Student: How can a binder cover a helical surface where greasy side chains lie among lysines, arginines and glutamates, without burying those charges unpaired? The target is a DUF4890 domain-containing protein from Paludibacter: MKAIKYTIIIVFSLLSNLISAQNKGNSSKVDEMHAQKWQYMVEQSDLSQKEVELIQPVFMEYEKAVWKQHAKNREFFRSARNKDKNVKPNYSELNDCYAEIELIQAQQFKAYHLKLRKLLSPEILYKYYKAEREFKRKLLQDYPGRTGHGERH

The starting minibinder has 83 residues: MVESLLEYVRKFRREDDAAARAFLNGIFLYAGVTIADLDRLIASTENSPNYDDEDREFLLSYARRFREALENGEPVEFLFDDE

The predicted pose of the binder on its target:
Amino acid sequence: MKAIKYTIIIVFSLLSNLISAQNKGNSSKVDEMHAQKWQYMVEQSDLSQKEVELIQPVFMEYEKAVWKQHAKNREFFRSARNKDKNVKPNYSELNDCYAEIELIQAQQFKAYHLKLRKLLSPEILYKYYKAEREFKRKLLQDYPGRTGHGERH
Amino acid sequence: MVESLLEYVRKFRREDDAAARAFLNGIFLYAGVTIADLDRLIASTENSPNYDDEDREFLLSYARRFREALENGEPVEFLFDDE
Repeated sequence: MKAIKYTIIIVFSLLSNLISAQNKGNSSKVDEMHAQKWQYMVEQSDLSQKEVELIQPVFMEYEKAVWKQHAKNREFFRSARNKDKNVKPNYSELNDCYAEIELIQAQQFKAYHLKLRKLLSPEILYKYYKAEREFKRKLLQDYPGRTGHGERH
Repeated sequence: MVESLLEYVRKFRREDDAAARAFLNGIFLYAGVTIADLDRLIASTENSPNYDDEDREFLLSYARRFREALENGEPVEFLFDDE
């Protein structure tokens, strides 16, 4: 069971990198991060083989959309900020942007949730979201000096 | 296994520093980092023996700037371009 899961994940990650050849650099490195996060999610949520197959495309679509939206948000803030320090920013646009970003993020997550809840039992979905929160926390931890051997979960 | 921020910084800095800052900004916003999180990250990064000084200082400089913004109530969404 675990060996089959990791084989499928490895193959998908390799295919994803090949498909992304035109968008070199940042796109390739972000694809690696998504692949590593997916491996963490599968292991920590105890997803079955069937669940892995059903959820992986939904996960990848969501994570890529979120990361792409982050880049759009940064460019919007850059455009609304004036390079001349003596010129005030357009505060109306900045305020509207803050509100719009919150709405877009909520809409993206709600759409993701609605797809996941059709495919996962409530108990597994709860574990899945717990694994999500744990991944975010672990990403901020010191490594490899402290946790190089800490994979003993 | 979850790779550390310092590993990602090293990977992105091979391309350019602006890409690395954009990545750090995205991760910090994504994770909803707090001042307490940043204090722990700064302390552990300062003492990490496994990274060269340039990558370490890059991460520390950004984390300290982000911490300052949170402490002062400054918008953190603007912390992606230091020009």

Tutor: It has to combine hydrophobic packing with polar partners. All structures and outcomes here are model predictions, untested by experiment. Swaps are always in the binder, the residues they touch are the target's, and each variant builds on the incumbent, the best design so far.

Student: Phe12 touches target Asn26 and Lys29, and Glu77 touches Phe77. Tell me whether Phe12 to Trp with Glu77 to Tyr leaves the binder gripping the target more or less tightly than the start.

Tutor: Neither; predicted binding is about equal, so the start stays. Tyr77 adds target Asn73, Arg74 and Ile101, while Trp12 loses Asn26. The effects may cancel.

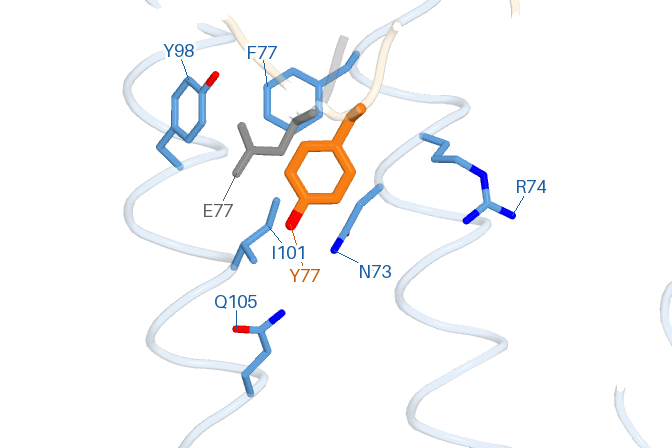
Glu77 to Tyr near target Arg74 and Phe77, with the old side chain gray, the new orange and target residues blue. Here and below, any dashes link polar atoms that lie close in one sampled model; the text goes by what most predictions agree on, which may be fewer bonds.

Student: Tyr30 hydrogen-bonds to target Lys37 and Glu132, and Phe78 rests on Phe77. Suppose we introduce Tyr30 to Glu, Phe78 to Asn, Leu5 to Tyr and Asp37 to Ala?

Tutor: Predicted binding weakens. No reliable pose emerges, so blaming the lost rings is only a guess.

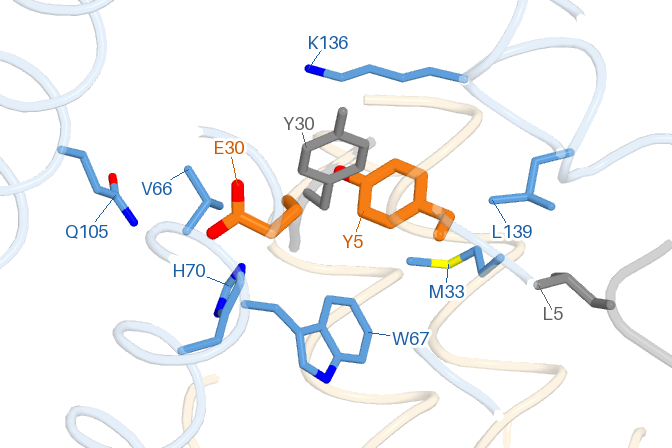
Tyr30 to Glu and Leu5 to Tyr, overlaid on the earlier pose near target Val66 and Leu139.

Student: Phe23 lies against target Met33 and Trp67. Is the target held more firmly with Phe23 to Glu, Leu5 to Ala, Leu29 to Pro and Leu41 to Asn?

Tutor: No, far less firmly in the model, with no dependable placement. Charge on a greasy patch and proline within a helix are both plausible causes.

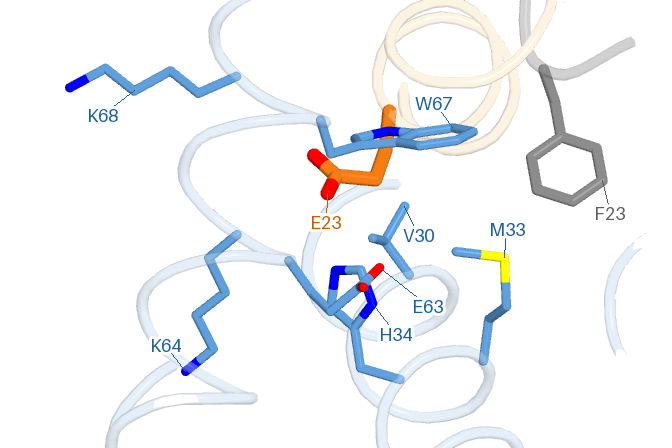
Phe23 to Glu, overlaid on the earlier pose near target Met33 and Trp67.

Student: Glu3 touches target Gln36, and Glu77 touches Phe77. Could Glu3 to Asp, Glu77 to Thr, Ala22 to Ile and Asn50 to Phe boost binding?

Tutor: No, they are expected to reduce it. The pose is too uncertain to say why.

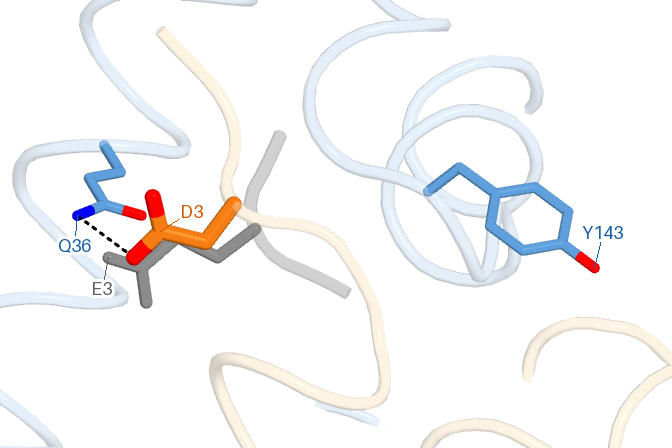
Glu3 to Asp, with target Gln36 and Tyr143.

Student: Ala22 grazes target Arg74, and Phe23 covers Met33 and Trp67. Is affinity lost with Ala22 to Glu, Phe23 to Tyr, Met1 to His and Glu7 to Lys?

Tutor: Yes, predicted affinity falls. The patch may dislike a hydroxyl, but no trustworthy pose supports that idea.

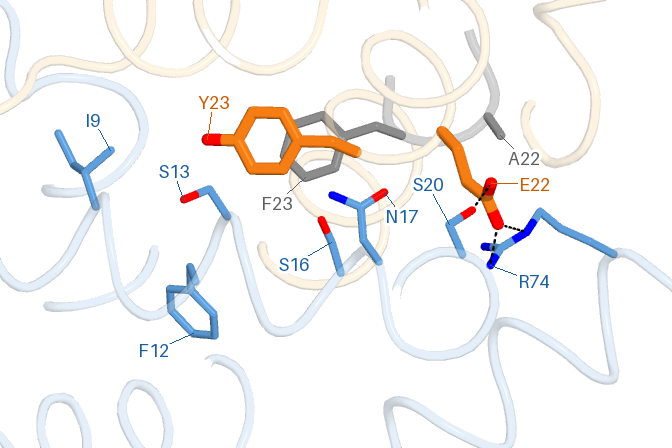
Phe23 to Tyr and Ala22 to Glu, with target Phe12, Ser16 and Arg74.

Student: Asn25 just reaches target Arg74, and Ala31 brushes Lys136 and Leu140. Is the effect of Asn25 to Leu with Ala31 to Phe positive, negative or null?

Tutor: Strongly positive for predicted affinity, and both swaps carry forward. Leu25 leans on target Arg74, while Phe31 nestles against Phe135, Lys136 and Leu139, its backbone hydrogen-bonding to Lys136. Both probably bury more nonpolar surface, which even lysine and arginine offer along their stems.

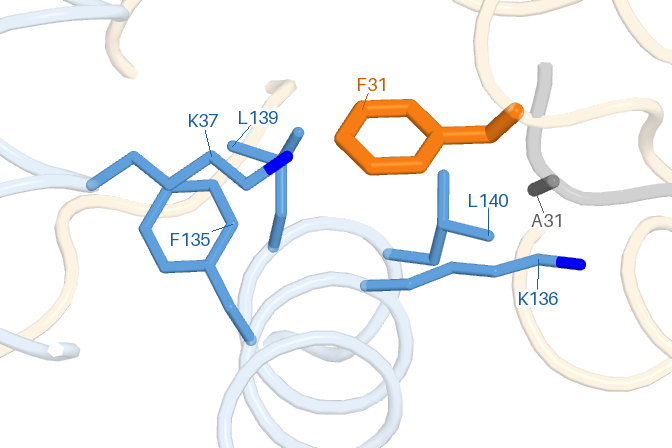
Ala31 to Phe among target Phe135, Lys136 and Leu139.

Student: Phe23 now covers target Val30, Met33 and Trp67, and Met1 grazes Gln36. Tell me whether Phe23 to Glu with Met1 to Gln binds better or worse.

Tutor: Worse, by prediction. Gln1's backbone bonds to target Gln36, but Glu23 hardly reaches the patch, probably because a carboxylate prefers water.

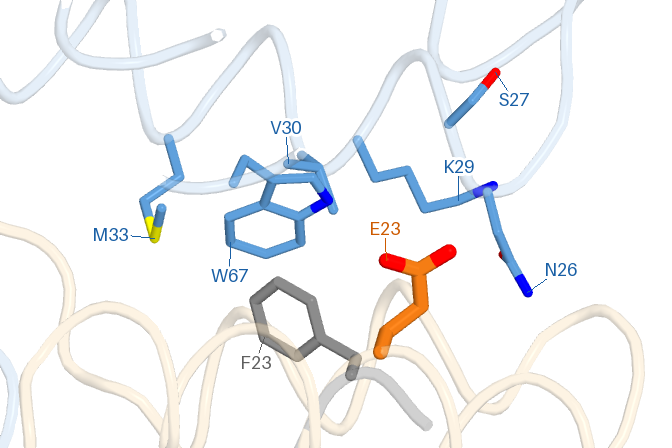
Phe23 to Glu beside target Val30, Met33 and Trp67.

Student: Lys11 pairs with target Glu32, and Tyr30 now bonds to Lys37 and Glu63. What happens with Lys11 to His and Tyr30 to Leu?

Tutor: Little change in modelled binding, so the incumbent stays. His11 touches target Lys29, and Leu30 meets Val66, Trp67 and His70. Packing may offset the lost polar bonds.

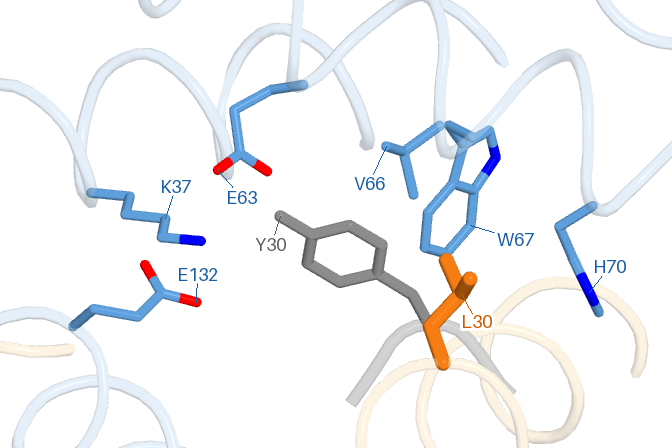
Tyr30 to Leu near target Glu63, Val66 and Trp67.

Student: Leu29 lies on target His70 and Arg74, and Tyr30 on Glu63, Val66 and Trp67. Do Leu29 to Gln and Tyr30 to His give a firmer hold?

Tutor: Yes, a firmer one is predicted, and both are kept. Gln29 hydrogen-bonds to target Arg74 and, through its backbone, His70; His30 retains the Glu63 bond. Side chains that both pack and bond seem suited to this mixed surface.

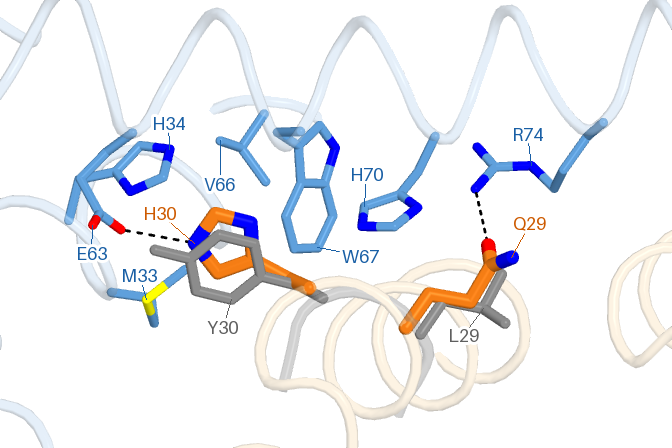
Tyr30 to His and Leu29 to Gln near target Glu63, His70 and Arg74.

Student: Ile27 touches target Met33 and Trp67. Could Ile27 to Asn help, alongside Phe12 to Leu, Ala19 to Met and Phe78 to Leu?

Tutor: No, computed binding drops. Both leucines keep their predecessors' partners and Met19 reaches target Gly25 and Asn26, but Asn27 loses Met33, perhaps being too polar for it.

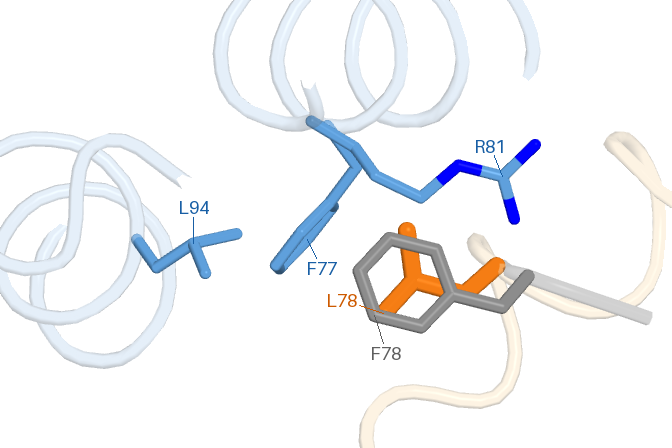
Phe78 to Leu beside target Phe77 and Arg81.

Student: Tyr8 touches target Glu32, Met33 and Leu139 and bonds to Gln36; Phe78 meets Phe77 and Arg81. Do Tyr8 to Trp and Phe78 to Thr cost affinity?

Tutor: Yes, a large loss is predicted. Thr78 keeps both partners, whereas Trp8 loses target Gln36 and Leu139, making it the likelier cause.

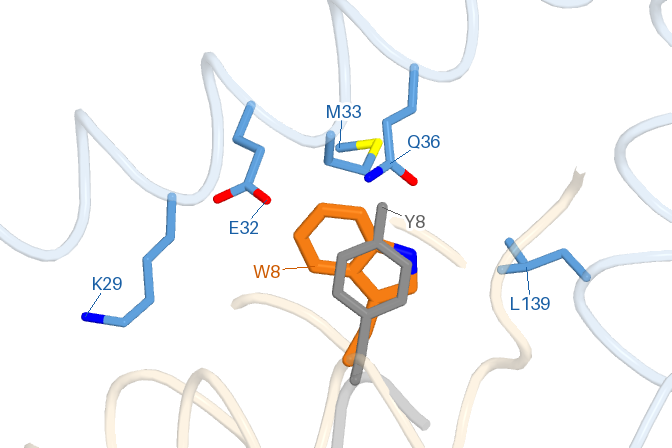
Tyr8 to Trp near target Met33, Gln36 and Leu139.

Student: Gly26 grazes target Trp67, and Gly32's backbone bonds to Lys136. What is the effect of Gly26 to Trp, Gly32 to Glu, Gly73 to Tyr and Phe80 to Trp?

Tutor: Strongly negative in the model. Trp26 gains target Met33, His34 and His70, but the hydrogen bonds from binder positions 29 and 32 are gone. The added bulk may displace its neighbors.

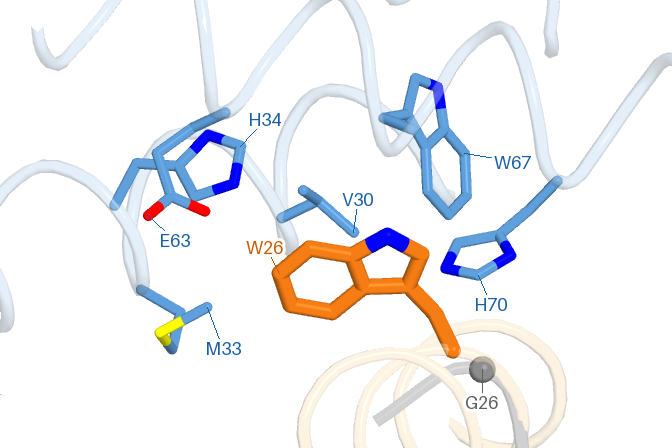
Gly26 to Trp among target Met33, His34 and Trp67.

Student: Tyr8 bonds to target Gln36, Ser48 to Asp142, and Asp81 pairs with Arg78. How does the variant with Tyr8 to Ile, Ser48 to Asn, Asp81 to Glu and Met1 to Trp bind, compared with the incumbent?

Tutor: Far worse, by prediction, and the binder shifts. Trp1 finds target Phe135 and Leu139, and Glu81 pairs with Arg81, but both hydrogen bonds vanish and binder Val2 loses its packing. Those losses probably dominate.

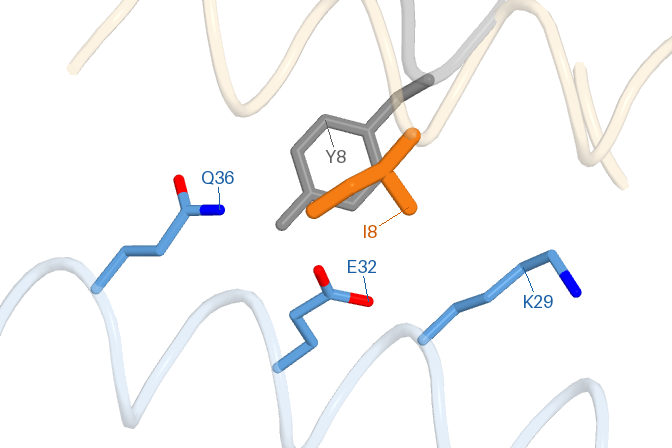
Tyr8 to Ile near target Lys29, Glu32 and Gln36, with the old binder overlaid on the new pose.

Student: Leu41 touches target Leu140, and Phe78 touches Phe77 and Arg81. Suppose we make Leu41 to Ser and Phe78 to Ile?

Tutor: Modelled binding weakens sharply and the pose moves. Ser41 meets target Tyr143 instead, and Ile78 loses Phe77. Serine may be too small and polar to hold the third helix in place.

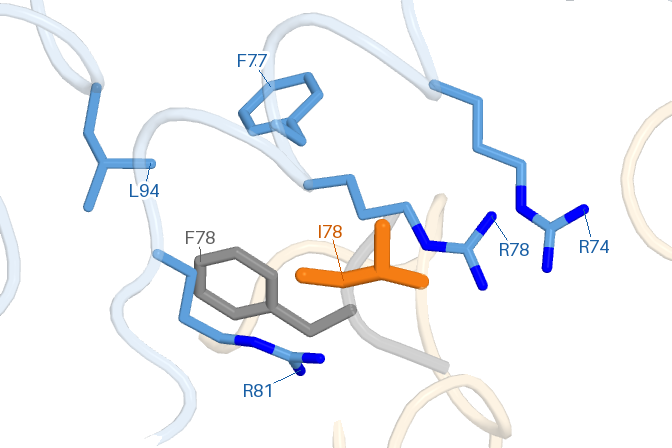
Phe78 to Ile near target Phe77 and Arg81.

Student: Ala22 has no steady partner, while Ile27 and Phe78 keep theirs. I'm curious whether Ala19 to Asp, Ala22 to Glu, Ile27 to Val and Phe78 to Thr hold the target more firmly.

Tutor: Yes, more firmly in the model, and all four carry forward. Glu22 forms salt bridges with target Arg74 and Arg78, Thr78 touches Phe77, Arg78 and Arg81, Val27 keeps Met33 and Trp67, and Asp19 only grazes Asn26. Charge pairing plausibly helps, though Glu22 and Thr78 each appear in an earlier losing variant, so accompanying swaps matter.

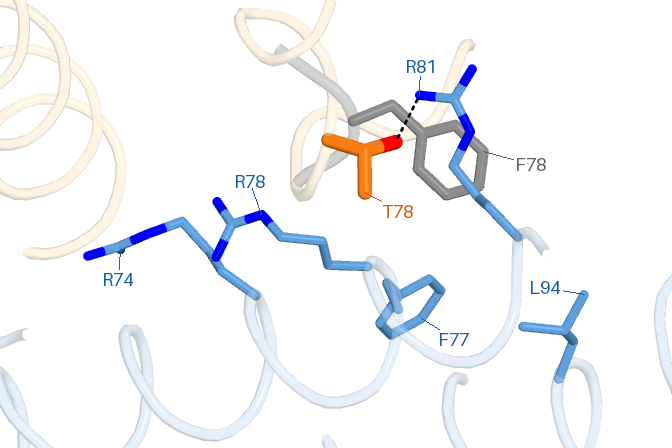
Phe78 to Thr beside target Phe77, Arg78 and Arg81.

Student: Val2 touches target Tyr40, Phe135 and Lys138, and Phe23 covers Val30, Met33 and Trp67. Does the variant with Val2 to Ala and Phe23 to Ile lose affinity?

Tutor: Yes, predicted affinity falls steeply. Ala2 loses target Tyr40, and Ile23 trades Met33 for Asn26. Either smaller side chain may leave a gap.

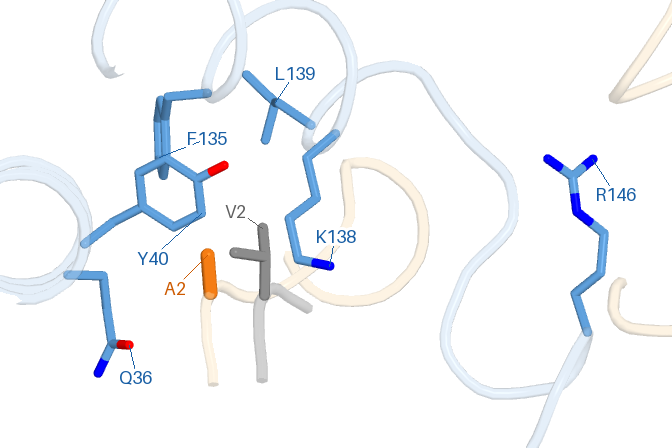
Val2 to Ala near target Tyr40, Phe135 and Lys138.

Student: Gln29 bonds to target Arg74, Phe31 spans Met33, Lys37, Phe135, Lys136 and Leu139, and Thr78 rests by Phe77. Are Gln29 to Leu, Phe31 to Leu, Thr78 to Gly and Asn47 to Arg together positive, negative or null?

Tutor: Negative for computed affinity. Leu29 loses the Arg74 bond, Leu31 reaches only target Lys136 and Leu140, Gly78 has just a backbone bond to Arg81, and Arg47 finds no partner. Thinner packing probably contributes.

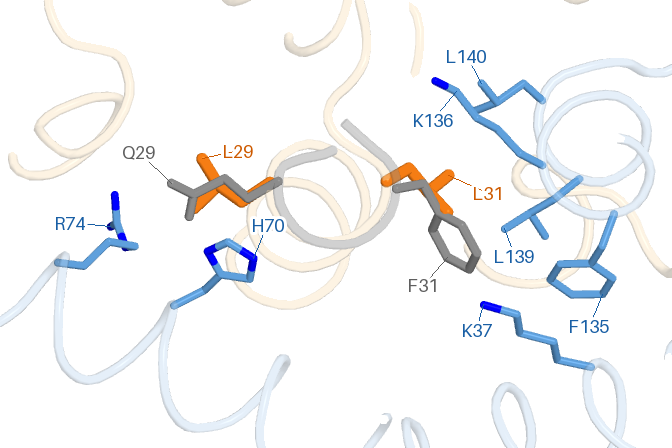
Phe31 to Leu and Gln29 to Leu near target Arg74, Phe135 and Lys136.

Student: Which design is best overall?

Tutor: The incumbent carrying Asp19, Glu22, Leu25, Val27, Gln29, His30, Phe31 and Thr78, which has a confidently modelled interface and is predicted to bind far better than the start: MVESLLEYVRKFRREDDADAREFLLGVFQHFGVTIADLDRLIASTENSPNYDDEDREFLLSYARRFREALENGEPVETLFDDE

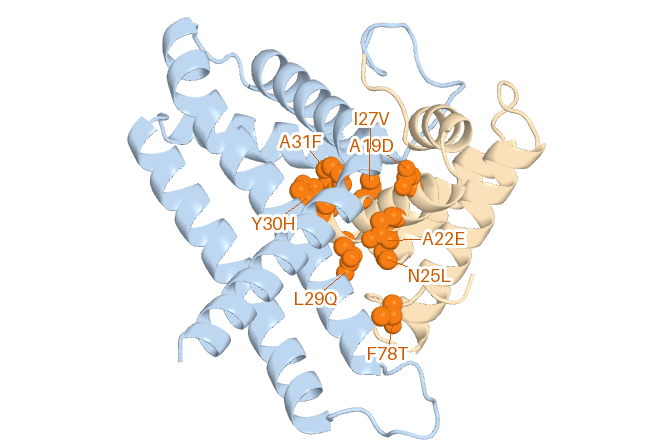
The final complex, with the target pale blue, the binder pale orange and side chains changed from the start as orange spheres.

Student: So what does this target want from a binder?

Tutor: Since swaps come in groups, single-position preferences are inferences. The predictions favor a hydrophobic center: binder Phe23 and valine or isoleucine at 27 over target Met33 and Trp67, and binder Phe31 against target Phe135 and Leu139. They also favor keeping binder Val2 and Leu41 for packing, and Tyr8 for both its ring and its bond to target Gln36.

Around that center they favor polar partners: binder Glu22 and Gln29 at target Arg74, and binder His30 at target Glu63, though position 30 seems to tolerate tyrosine or leucine too. They disfavor charge at binder position 23, polar residues at 27 or 41, bulk at 26, proline in the second helix, and smaller side chains at 2, 23 or 31.